Biochemist: The target is a bacterial NADH dehydrogenase, possibly just one domain: MKSPKTITICMGSSCFSRGNNQNLKIIQEIISGYEGIDVQLSGALCQEQCSKGPVLYLGDTMFSCVDSSEIADLVETYINS

The starting binder is an antibody Fv: VH: EVQLVQSGAEVKKPGESLRISCKGSGYILNYQPVEWVRQMPGKGLEWMGDIVLHKSVTTYSPSFQGHVTISADKSISTAYLQWSSLKASDTAMYYCARSSPDSPVPFAYWGQGTLVTVSS VL: DIVMTQTPLSLPVTPGEPASISCKSSQSLKESLQGKIYLTWYLQKPGQSPQLLIYWVSKRASGVPDRFSGSGSGTDFTLKISRVEAEDVGVYYCQNKNSDSVTFGQGTKLEIK

How does it sit?

Structural biologist: All structures and binding outcomes here are computed predictions, not measurements. H: and L: mark the heavy and light chains, each numbered sequentially; target residues have no prefix. H:Tyr31 lies against Phe63, Val66, Glu70 and Leu74, its backbone hydrogen-bonded to Ser64. H:Asp50 and H:Lys55 form salt bridges with Lys52 and Asp67, while L:Leu33 covers Cys10, Ala44, Cys46 and Tyr57.

Biochemist: The first round changes L:Asn98 to Arg and L:Ser99 to Leu. The asparagine grazes Glu48, and the serine skims the loop from Glu48 to Lys52. Gain or loss?

Structural biologist: A predicted gain, so both enter the working design. L:Leu99 rests on Cys50 and makes backbone hydrogen bonds to Glu48 and Lys52, while L:Arg98 only brushes Glu48. A snugger loop fit may explain it, though neither mutation is isolated.

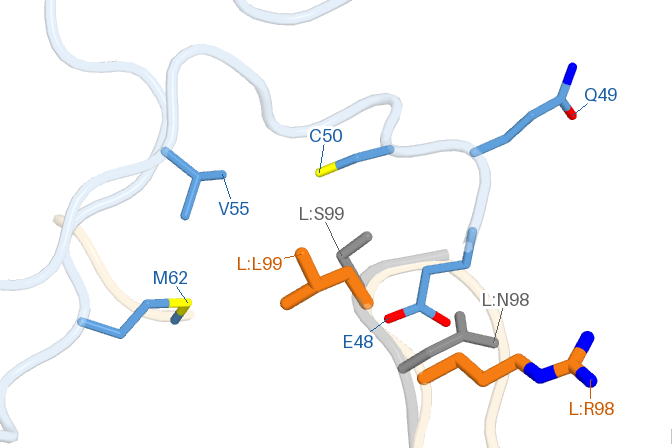
L:Asn98 to Arg and L:Ser99 to Leu near Glu48, Cys50 and Met62, with old side chains gray, new ones orange and target residues blue. These views use one predicted model apiece and draw its polar contacts as dashes; the text counts only contacts that most of the models share.

Biochemist: H:His54 touches Cys65 and hydrogen-bonds to Glu70; L:Leu33 covers the Cys10 patch. After H:His54 to Ala and L:Leu33 to Met, how does binding compare?

Structural biologist: It is predicted to be worse. Methionine additionally reaches Thr8 and Ile9, but alanine has no steady contact. Losing the histidine's bond may outweigh the extra packing.

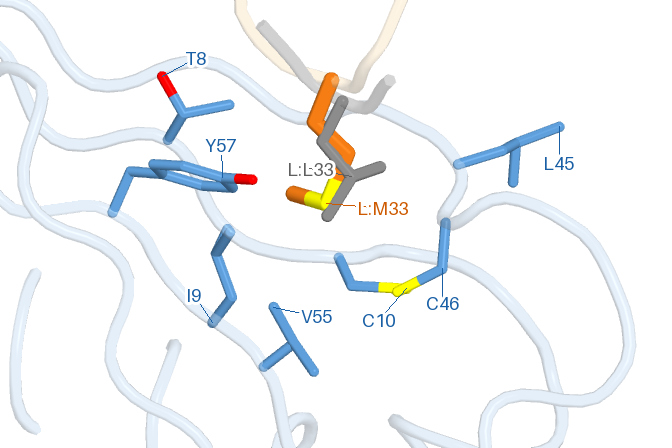
L:Leu33 to Met beside Thr8, Ile9, Cys10 and Tyr57.

Biochemist: L:Lys30 bonds to Gln47's backbone; L:Asp100 bonds to Ser51's and pairs with Lys52. Describe the effect of L:Lys30 to Thr with L:Asp100 to Leu.

Structural biologist: Predicted affinity falls sharply, and no reliable pose emerges. Leucine cannot replace the salt bridge, which I suspect contributes.

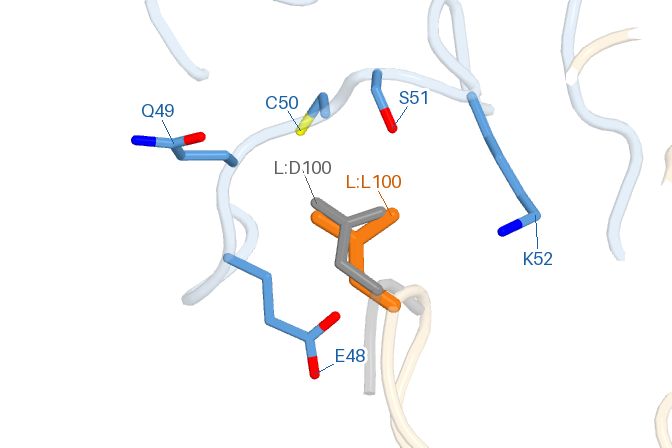
L:Asp100 to Leu near Cys50, Ser51 and Lys52.

Biochemist: H:Leu29 touches Phe63, and H:Val52 touches Lys52 and Cys65. Is H:Leu29 to Asp with H:Val52 to Leu a gain or a loss?

Structural biologist: A large predicted loss. Aspartate leaves Phe63, leucine keeps only Lys52, and H:Tyr31 loses its Ser64 bonds. Added charge or bulk may unseat that backbone pairing.

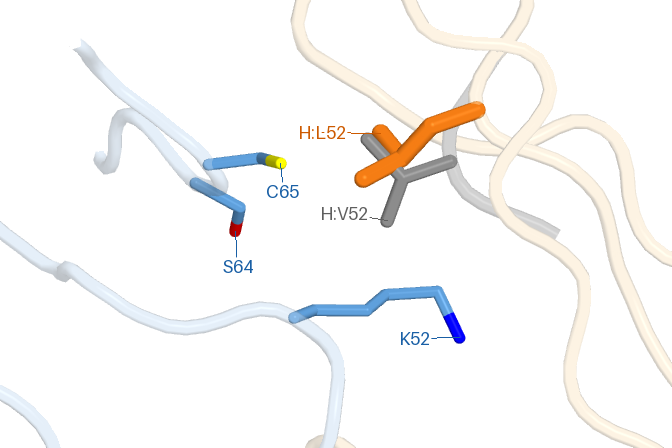
H:Val52 to Leu beside Lys52, Ser64 and Cys65.

Biochemist: H:Ile28 has no lasting target contact. How does H:Ile28 to Thr compare with the working design?

Structural biologist: Modelled binding is worse. Threonine also stays clear, while light-chain bonds to Gln47 and Glu48 disappear. Local contacts don't explain this.

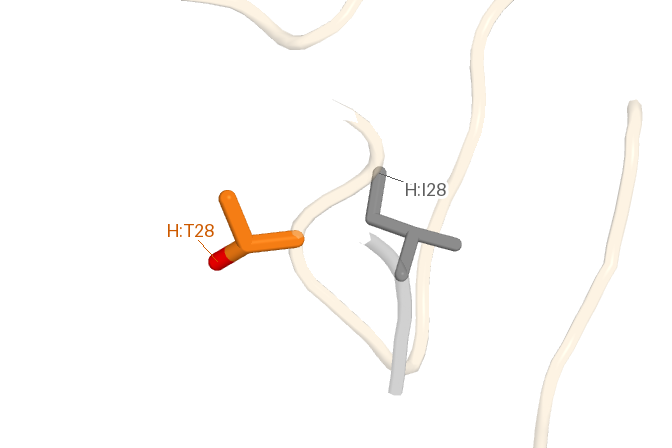
H:Ile28 to Thr, the old binder overlaid on the new pose, with no target residue close enough to draw.

Biochemist: H:Tyr31 spans Phe63, Val66, Glu70 and Leu74; H:Val57 meets Cys65. What do H:Tyr31 to His and H:Val57 to Tyr do?

Structural biologist: Predicted affinity holds steady, and neither is kept. Histidine retains the Ser64 bonds but loses Val66 and Leu74, while the new tyrosine adds Ser51 and Lys52. The effects may cancel.

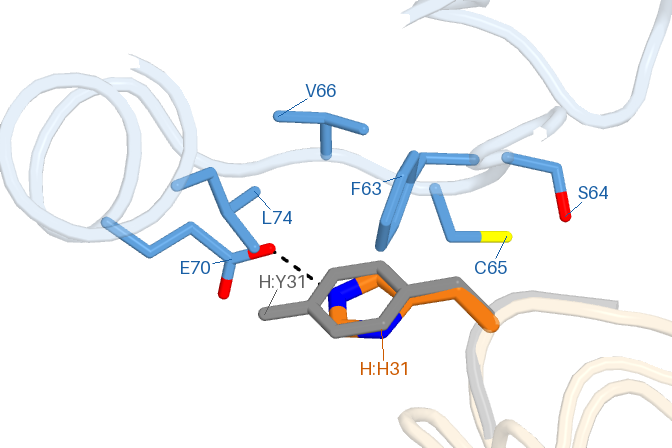
H:Tyr31 to His near Phe63, Ser64, Val66, Glu70 and Leu74.

Biochemist: Take H:Tyr31 to Val at that Phe63 patch, with L:Leu33 to Met at the Cys10 patch. Gain or loss?

Structural biologist: A large computed loss, without a dependable pose. Valine may be too small to replace a ring, although methionine, also present in an earlier loss, could share responsibility.

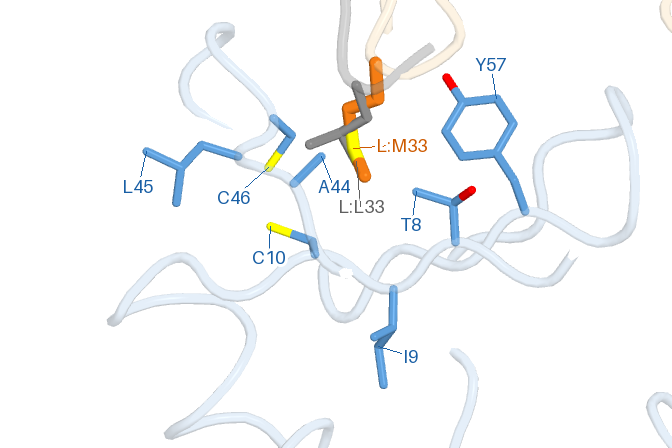
L:Leu33 to Met near Cys10, Ala44, Cys46 and Tyr57.

Biochemist: H:Pro101 grazes Thr61, and L:Leu99 holds the Cys50 loop. How does the binder fare after H:Pro101 to Tyr and L:Leu99 to Ser?

Structural biologist: It is expected to bind worse. Tyrosine makes a backbone bond to Thr61, and serine trades leucine's contacts for a bond to Gln49's backbone. Either could be responsible.

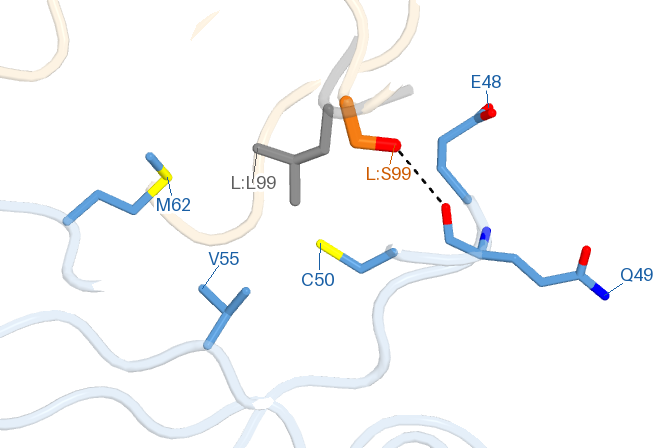
L:Leu99 to Ser beside Glu48, Gln49 and Cys50.

Biochemist: L:Gln34 lies on Tyr57 and hydrogen-bonds to Thr8 and Gly59's backbone. Describe the effect of L:Gln34 to Leu.

Structural biologist: Predicted affinity falls, although L:Arg98 gains a salt bridge to Glu48. Leucine keeps Tyr57 but loses the hydrogen bonds, suggesting that the amide matters.

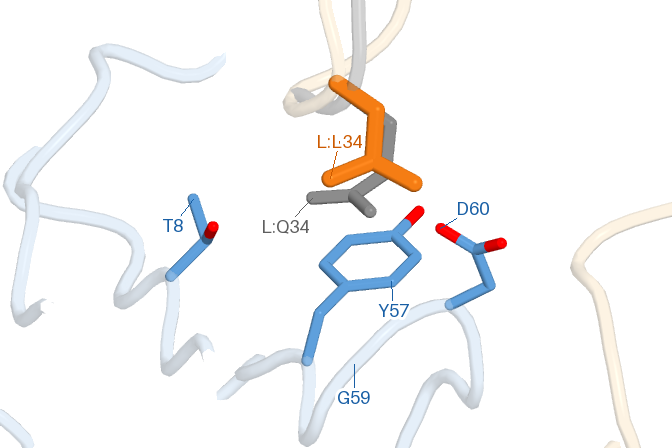
L:Gln34 to Leu near Thr8, Tyr57 and Gly59.

Biochemist: H:Gln32 touches Met62 and bonds to its backbone. Is H:Gln32 to Val a gain or a loss?

Structural biologist: A large predicted loss, with no trustworthy placement. Short, nonpolar valine cannot supply that bond, which probably anchors this loop to the target strand.

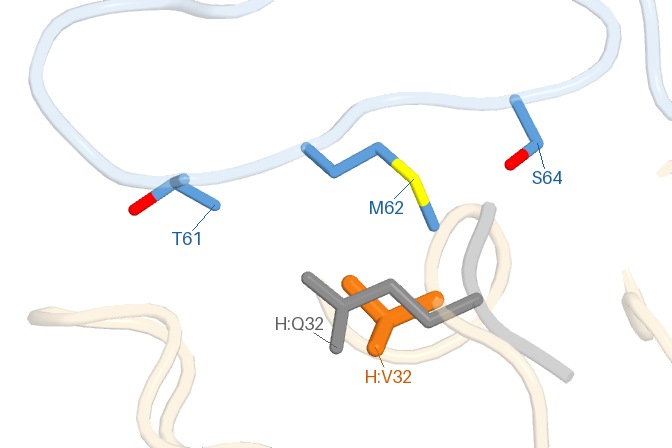
H:Gln32 to Val beside Thr61, Met62 and Ser64.

Biochemist: How does H:Pro101 to Tyr alone compare, given proline's faint contact with Thr61?

Structural biologist: Computed binding is worse, despite the backbone bond to Thr61. Proline's rigidity may help shape the loop. The earlier paired loss therefore cannot establish the value of L:Leu99.

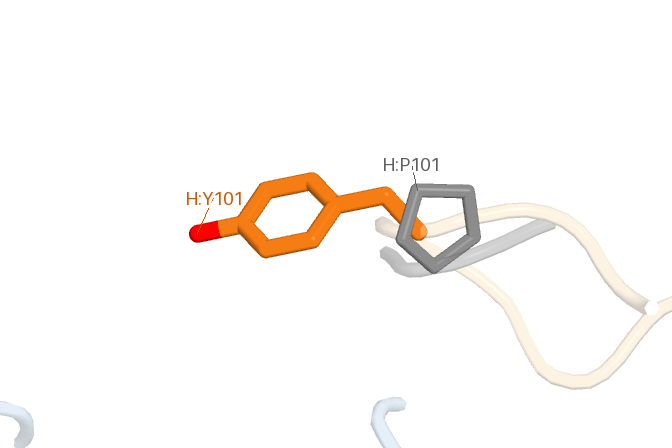
H:Pro101 to Tyr, with no target residue close enough to draw.

Biochemist: H:Asp102 just brushes Asp60 and Thr61. What follows from H:Asp102 to Ser?

Structural biologist: Predicted affinity falls. Serine grazes only Asp60, and bonds elsewhere to Glu70, Ser51 and Gln47 vanish, so the effect may be indirect.

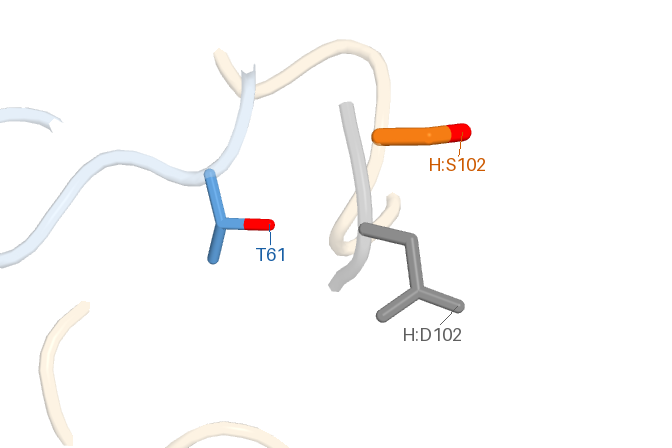
H:Asp102 to Ser near Thr61.

Biochemist: L:Lys30 both touches and hydrogen-bonds to Gln47. Is L:Lys30 to Leu a gain or a loss?

Structural biologist: A predicted wash, so lysine stays. Leucine still leans on Gln47, suggesting that the bond and charge are dispensable.

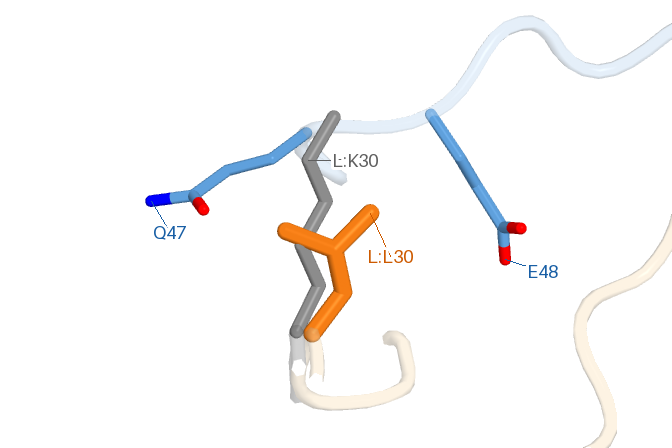
L:Lys30 to Leu beside Gln47 and Glu48.

Biochemist: H:Ser99 makes no steady contact. How does H:Ser99 to Met compare?

Structural biologist: It is predicted to bind better and joins the working design. Methionine reaches Met62 and L:Arg98 pairs with Glu48, though H:Tyr31 releases Glu70. The longer nonpolar side chain probably fills unused space.

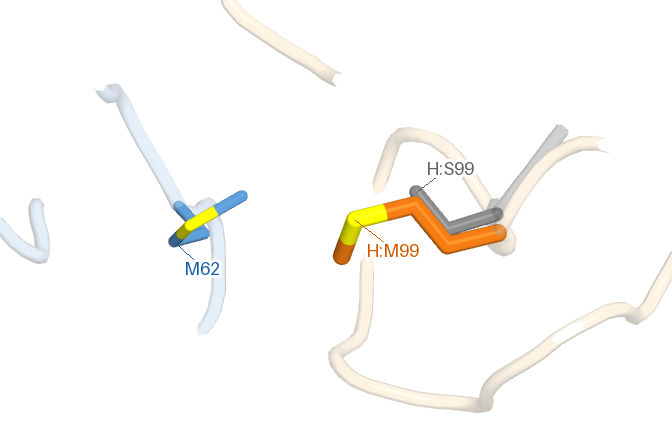
H:Ser99 to Met beside Met62.

Biochemist: Back at the fringe of Asp60 and Thr61, describe the effect of H:Asp102 to Gly.

Structural biologist: Predicted affinity holds steady, and aspartate stays. Glycine grazes the same residues, so the charge seems unnecessary. Contacts don't explain why serine fares worse in the earlier design.

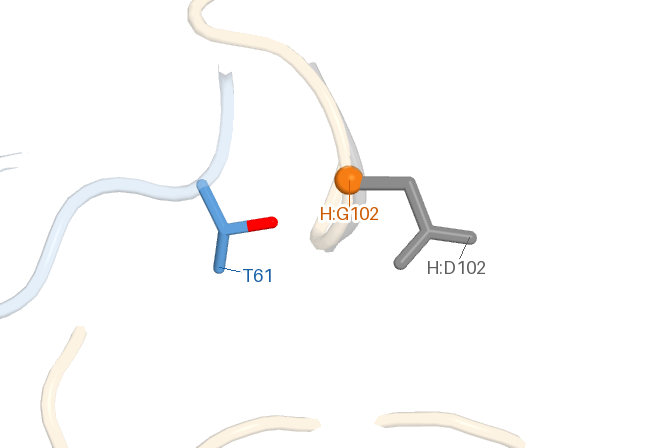
H:Asp102 to Gly near Thr61.

Biochemist: H:Leu29 now skims Thr61 and Phe63, while H:Val52 meets Lys52 and Cys65. Gain or loss for H:Leu29 to Tyr with H:Val52 to Trp?

Structural biologist: A large modelled loss, leaving the pose uncertain. Crowding is plausible, since both rounds enlarging H:Val52 fare badly, but both also alter H:Leu29.

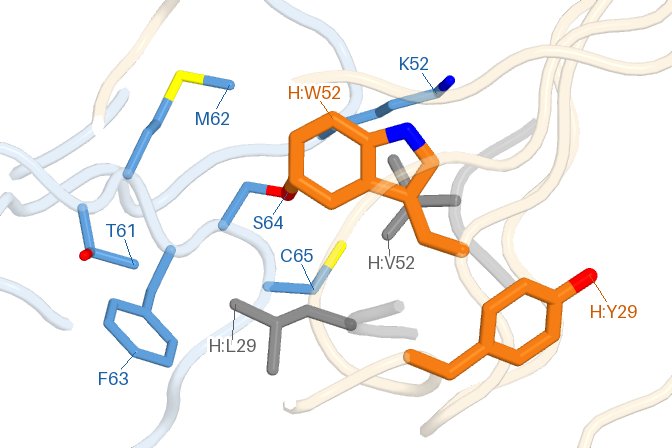
H:Leu29 to Tyr and H:Val52 to Trp near Lys52, Thr61, Phe63 and Cys65.

Biochemist: L:Glu31 scarcely reaches Gln47. How does L:Glu31 to Ile compare?

Structural biologist: Predicted binding is comparable, and glutamate stays. Isoleucine finds no steady partner, so this position looks peripheral.

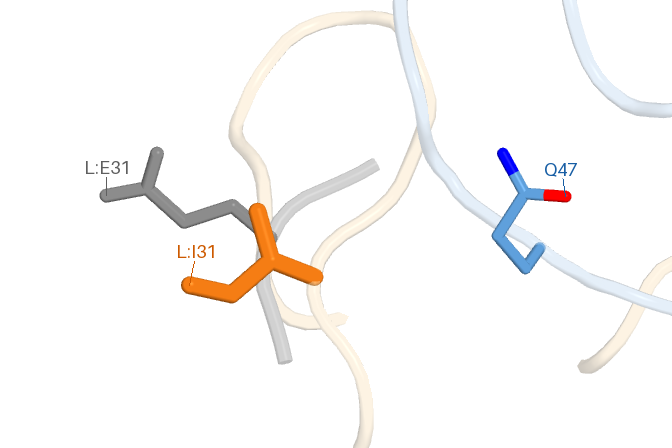
L:Glu31 to Ile near Gln47.

Biochemist: L:Arg98 lies against Glu48 in a salt bridge. What does L:Arg98 to Lys do?

Structural biologist: Predicted affinity holds steady, and arginine stays. Lysine keeps the packing without the bridge, which apparently adds little.

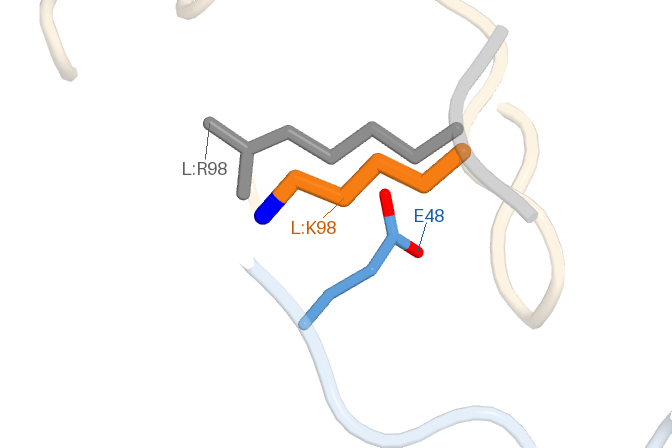
L:Arg98 to Lys beside Glu48.

Biochemist: Which design comes out best?

Structural biologist: The one carrying L:Asn98 to Arg, L:Ser99 to Leu and H:Ser99 to Met: VH: EVQLVQSGAEVKKPGESLRISCKGSGYILNYQPVEWVRQMPGKGLEWMGDIVLHKSVTTYSPSFQGHVTISADKSISTAYLQWSSLKASDTAMYYCARMSPDSPVPFAYWGQGTLVTVSS VL: DIVMTQTPLSLPVTPGEPASISCKSSQSLKESLQGKIYLTWYLQKPGQSPQLLIYWVSKRASGVPDRFSGSGSGTDFTLKISRVEAEDVGVYYCQNKRLDSVTFGQGTKLEIK

Its predicted binding is far better than the starting design's, with moderate confidence in the interface.

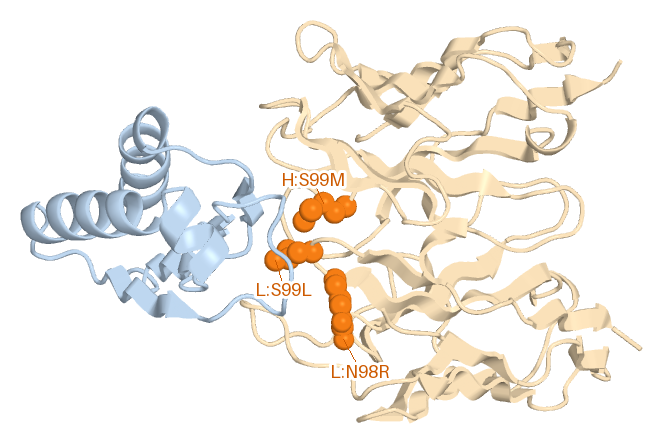
The whole final complex, target pale blue and binder pale orange, with side chains that differ from the start as orange spheres.

Biochemist: What does this target want from a binder?

Structural biologist: Most directly, the predictions favor amides at H:Gln32 and L:Gln34 that bond to target backbone, a long nonpolar H:Met99 against Met62, and proline over tyrosine at H:Pro101.

Paired mutations suggest, less firmly, a ring at H:Tyr31 over Phe63, a compact H:Val52, a hydrogen-bonding H:His54 by Glu70, nonpolar packing from L:Leu33 and L:Leu99, and an acidic L:Asp100 facing Lys52. L:Lys30, L:Glu31 and L:Arg98 each tolerate some change.

The predictions disfavor making those amides or that acid hydrophobic, enlarging H:Val52 while replacing H:Leu29, and assuming that a residue without contacts, such as H:Ile28, is free to change.